# Nanobody design against a Caldilineaceae phosphatase

The target was a phosphatase from unclassified Caldilineaceae.

Target sequence: MDIKELAAGNGTIGVTTCPGILATPGDTRSPADRLVADLQNLLDWGTTALVTLLEDVEFEILNVQDLGSTAMAVGMTWIHLPIADHTVPGEWFENLWPPYSTVLCGMLVEGKKVTIHSRSGYERNGMVAARLLIEAGLSADEALAQARTLAADILLDEVRVNWVLKGQSHA

Starting nanobody: QVQLVESGGGLVQAGDSLRLSCAASGRLSSILFMGWFRQAPGKERERVASIILSTGKTDYADSVKGRFTISRDNAKRTLYLQMNTLKPEDTAVYYCAAFDLPMRPYWGQGTQVTVSS

All structures and binding effects described here were computed rather than measured.

1. As far as predicted binding went, S30G was detrimental. Binder S30, in CDR1 (numbering is sequential along each chain), had no lasting contact with the target, and the glycine variant could not be placed reliably. The contacts did not explain the loss, although glycine may have loosened the loop. The starting design remained the current lead.

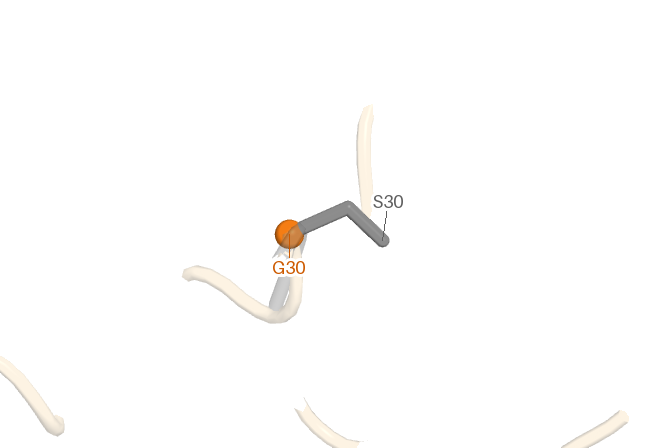
S30G is shown with no target residue near enough to draw; close-ups use gray for the old side chain, orange for the new and blue for target residues. Dashes in these pictures mark polar contacts in a single prediction; a bond that most other predictions lack is treated as absent in the text.

2. L32R/D59E yielded a binder predicted to grip the target less firmly than the current lead. In CDR1, L32 had rested against target Y100 and V103, while D59 in CDR2 only grazed target P98. The variant's placement was uncertain. A charged arginine plausibly suited that hydrophobic patch poorly, but neither substitution was tested alone.

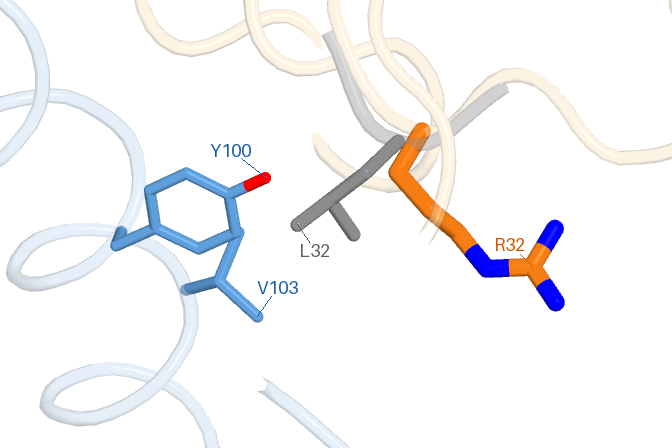
L32R is shown beside target Y100 and V103, with the variant laid onto the earlier design's pose.

3. What F33M/K57L did was reduce predicted binding. Binder F33, in CDR1, had lain against target P99 and Y100, and K57, in CDR2, against target T102. No dependable complex emerged for the variant. Flexible methionine may have been a poor replacement for a flat ring beside proline and tyrosine, though losing the lysine could also have mattered.

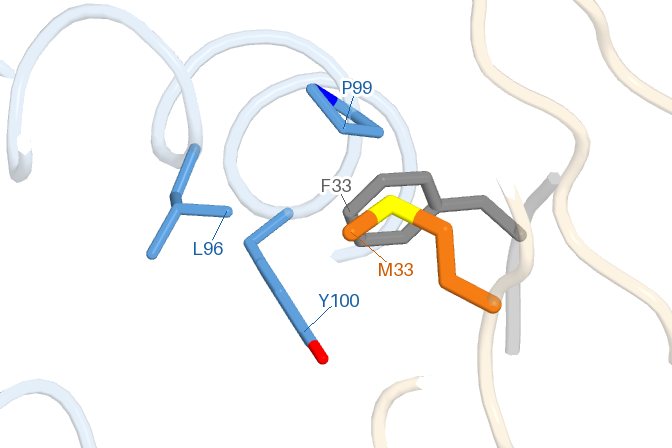
F33M is shown with target L96, P99 and Y100.

4. The F33L/I52T variant was assessed next, and its modelled binding was weaker than the current lead's. In CDR2, I52 had covered target P99, T102 and V103, adjoining the helical surface held by binder F33. The variant settled into no clear position. Both new side chains were smaller and threonine was polar, so the pair probably covered this patch less well.

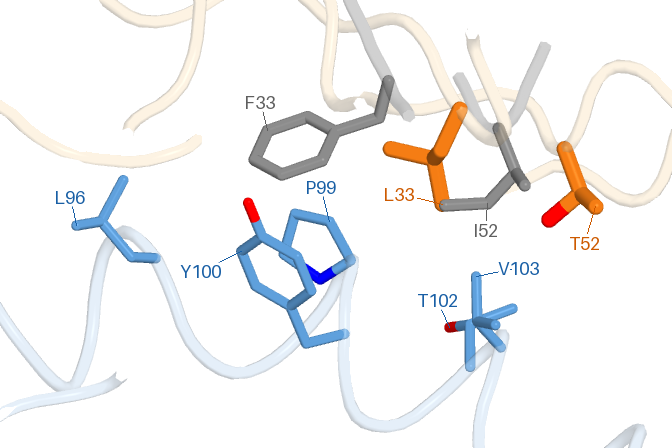
F33L/I52T is shown with target L96, P99, Y100, T102 and V103.

5. Set against the current lead, D100I/L101I was predicted to bind more weakly. In CDR3, D100 had only brushed target Y100, while L101 leaned on target T77. The new contacts could not be established. Adjacent beta-branched residues may have restricted the loop's shape, offsetting any benefit from added hydrophobicity.

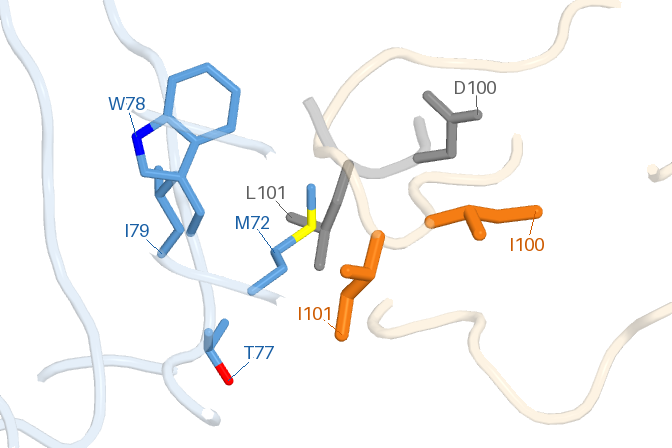
D100I/L101I is shown with target M72, T77, W78 and I79.

6. For F33Y/F99W, binding was expected to be weaker than the current lead's. Binder F33 had contacted target P99 and Y100, and F99, in CDR3, had pressed against target L96. Both positions stayed aromatic, yet the variant lacked a convincing binding mode. The added hydroxyl, the larger ring or both may have fitted poorly.

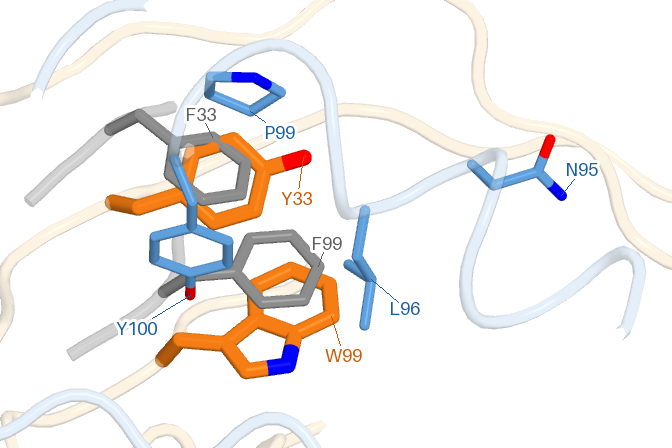
F33Y/F99W is shown with target N95, L96, P99 and Y100.

7. In terms of computed binding, S50G/F99D was detrimental. S50, in CDR2, had sat against target P99, and binder F99 against target L96. The variant's orientation was unresolved, but removing a small side chain and putting a charge beside leucine could each have cost packing. The starting design was still the current lead.

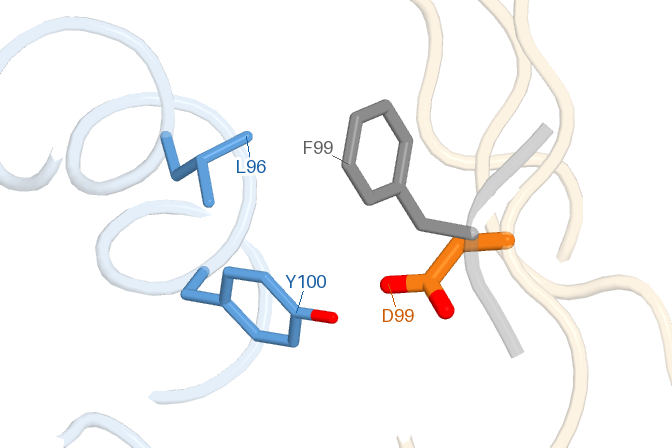
F99D is shown with target L96 and Y100, with the variant superimposed on the earlier design's pose.

8. D100H/P102T yielded a binder predicted to hold the target more firmly than the current lead. Binder H100, like the aspartate before it, only skimmed target Y100. At binder position 102, proline's packing against target W78 gave way to a hydrogen bond from the threonine backbone to target Y100. Framework R47 stopped packing against target N95. Replacing proline frees a backbone NH and relaxes the chain, which may have helped, although the substitutions were not separated. Both were carried forward.

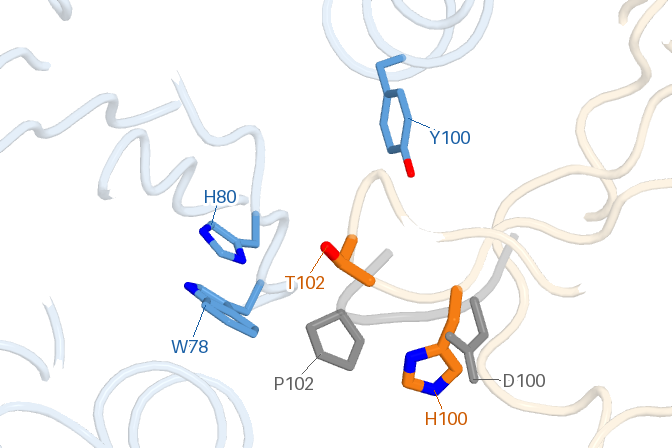
D100H/P102T is shown with target W78, H80 and Y100.

9. The effect of F33L/F99Y was to reduce predicted binding sharply relative to the current lead. In the starting complex, these binder phenylalanines had covered target L96, P99 and Y100 between them. No trustworthy arrangement was found for the variant. Losing one ring and adding a polar group to the other probably spoiled the fit to the helix, and the pair was discarded.

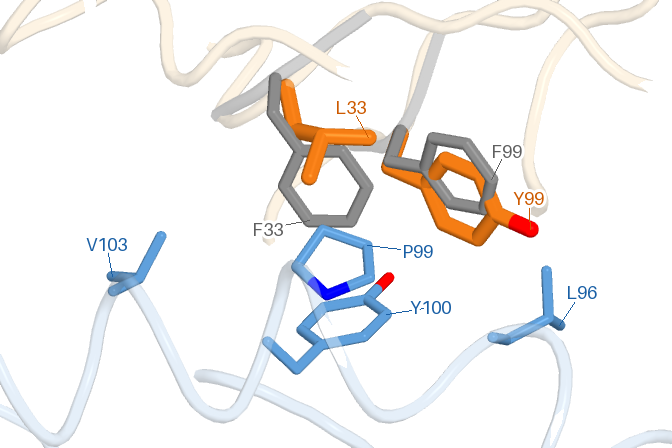
F33L/F99Y is shown on the earlier design's pose, with target L96, P99, Y100 and V103.

10. When binder L101A/T102A was assessed, its modelled binding was stronger than the current lead's. Binder L101 had shared a backbone-to-backbone hydrogen bond with target H80, and binder T102 had bonded through its backbone to target Y100. The alanines made only light contact, A101 with target W78 and I79 and A102 with target W78. Elsewhere, binder F37, R47 and I52 gained packing against target W92, N95 and P99, respectively. A slimmer CDR3 may have let the rest of the binding face seat better. This variant became the current lead.

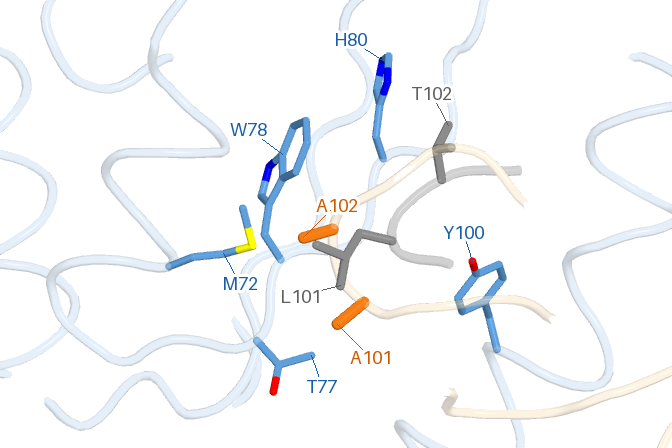
Binder L101A/T102A is shown with target M72, T77, W78, H80 and Y100.

11. Compared with the current lead, H100D was predicted to bind far more tightly. Binder H100 had made no persistent contact, whereas the restored aspartate hydrogen-bonded through its backbone to target Y100. Binder A101 gained packing against target I79, and M103 in CDR3 gained both packing and a backbone hydrogen bond with target Y100. Binder R47 lost its contact with target P99. Because the new bonds used the binder's backbone, aspartate probably helped by shaping the loop. This single substitution showed that aspartate was favored over histidine, at least beside the two alanines, and it was kept.

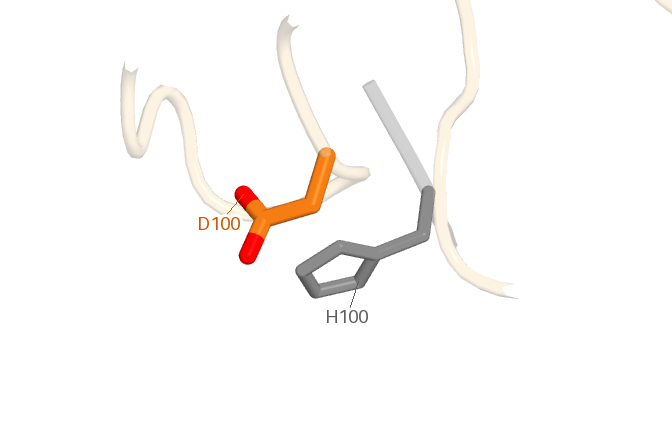
H100D is shown with no target residue close enough to be drawn.

12. For A101L/A102L, binding was expected to be on par with the current lead's. Binder L101 kept alanine's packing against target I79 and its backbone pairing with target H80. Binder L102 still lay against target H80 and also reached W78. This target strand evidently had room for larger side chains but did not reward them, perhaps because backbone pairing mattered more. The alanines were retained.

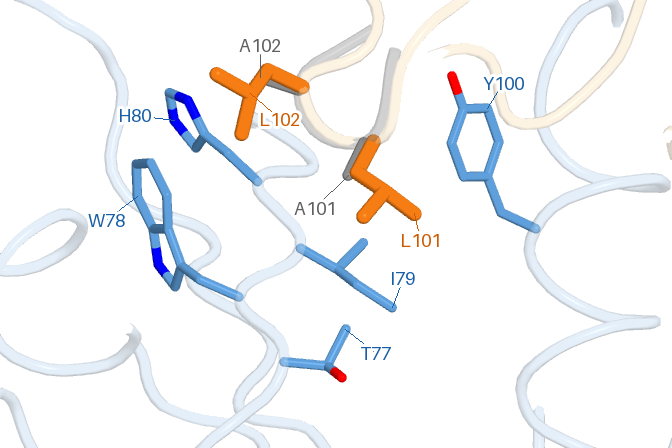
A101L/A102L is shown with target T77, W78, I79, H80 and Y100.

13. As far as predicted binding went, A101L/M103P was severely detrimental. Binder M103 had nestled among target L81, F93, L96 and Y100, with a backbone hydrogen bond to that tyrosine. Proline contacted only target H80 and Y100 and lacked the bond. Binder L101 lost the backbone pairing with target H80 and made only glancing contacts. Binder A102 gained packing against target W78, while framework F37 lost target L96. Since L101 had been tolerated in variant 12, proline's short reach and constrained backbone were the likelier cause, though this was not isolated. The current lead stood.

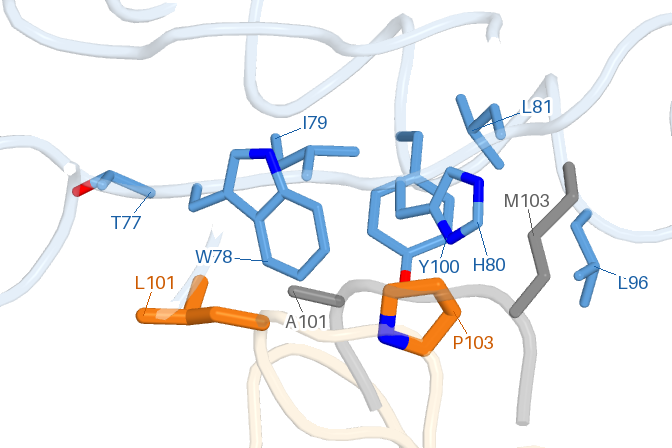
A101L/M103P is shown with target T77, W78, I79, H80, L81, L96 and Y100.

14. L32K/A101L gave a binder computed to grip less firmly than the current lead. Binder L32 had packed against target Y100 and V103, but lysine found no stable partner. L101 preserved alanine's contacts with target I79 and H80. Binder F33 gained target V103, while F37 lost target W92 and R47 lost its hydrogen bond to the backbone of target N95. Together with variant 2, this suggested that a positive charge suited position 32 poorly, although each variant carried a second substitution. Neither change was kept.

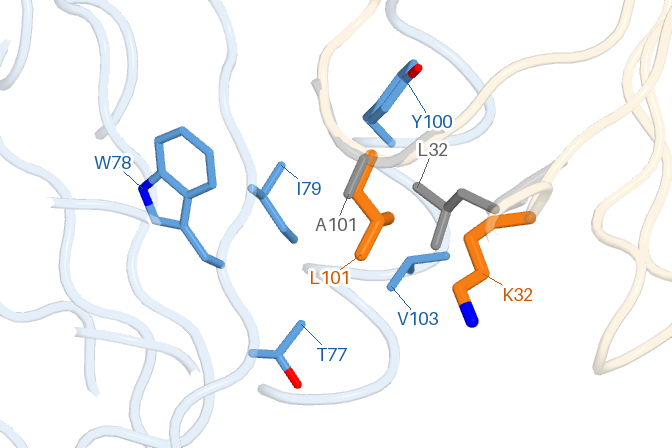
L32K/A101L is shown with target T77, W78, I79, Y100 and V103.

15. What F33E did was greatly reduce predicted binding. The binder's ring had lain against target P99 and Y100, and with glutamate there the complex could not be modelled with confidence. This substitution isolated position 33, where exchanging an aromatic surface for a charge probably removed important hydrophobic packing. F33 was retained.

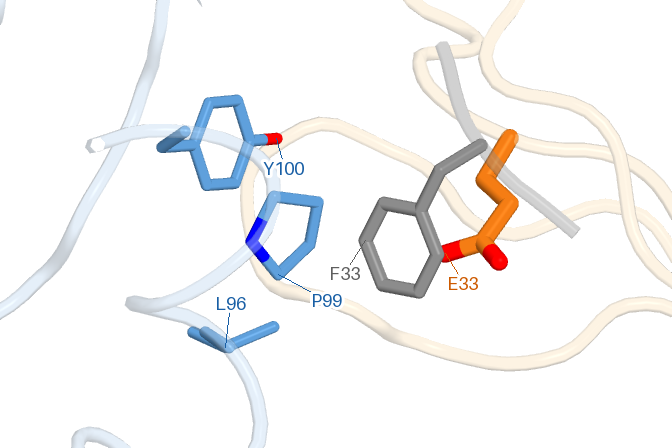
F33E is shown with target L96, P99 and Y100.

16. On assessment, F33M/I52N had far weaker modelled binding than the current lead. Binder F33 and I52 had together covered target P99, Y100, T102 and V103, and the variant had no well-defined placement. As in variant 4, losing the ring while making position 52 polar probably undermined packing along the helix, but the share of each was unknown.

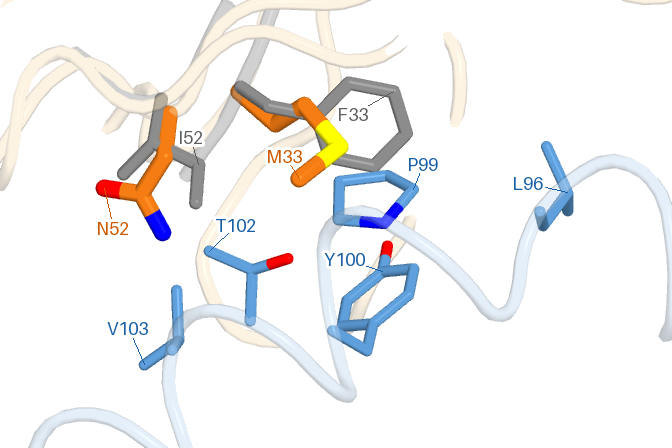
F33M/I52N is shown overlaid on the earlier design's pose, with target L96, P99, Y100, T102 and V103.

The best design overall was variant 11, which had a confidently modelled interface and was predicted to bind far better than the start. Because position 100 had returned to aspartate, its net change was just L101A/P102A.

Final nanobody: QVQLVESGGGLVQAGDSLRLSCAASGRLSSILFMGWFRQAPGKERERVASIILSTGKTDYADSVKGRFTISRDNAKRTLYLQMNTLKPEDTAVYYCAAFDAAMRPYWGQGTQVTVSS

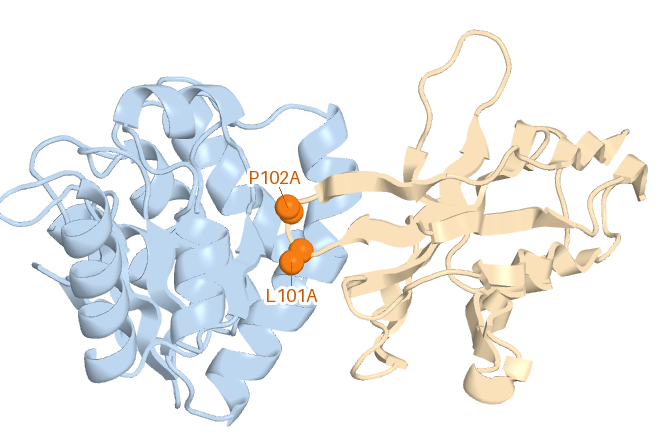
The whole final complex is shown with the target pale blue, the binder pale orange and the side chains that differ from the start as orange spheres.

The predictions favored a largely hydrophobic face against the target's helical surface from W92 to V103. Binder L32, F33 and I52 covered target P99, Y100, T102 and V103, supported by binder S50 and K57. The binder's aromatic F37, F99 and W107 gathered around target W92 and L96, while R47 hydrogen-bonded to target N95. The framework positions were never varied, so their roles rested on contacts alone.

In CDR3, the predictions favored aspartate at 100, a backbone at 101 able to pair with target H80, and methionine at 103 reaching target L81, F93, L96 and Y100. Alanine sufficed at 101 and 102, and a pair of leucines added nothing. The clearest thing to avoid was glutamate at binder position 33, and every other variant that replaced F33 also fared worse. On the weaker evidence of paired substitutions, the predictions also disfavored positive charge at 32, polar residues at 52, replacement of F99 and proline at 103.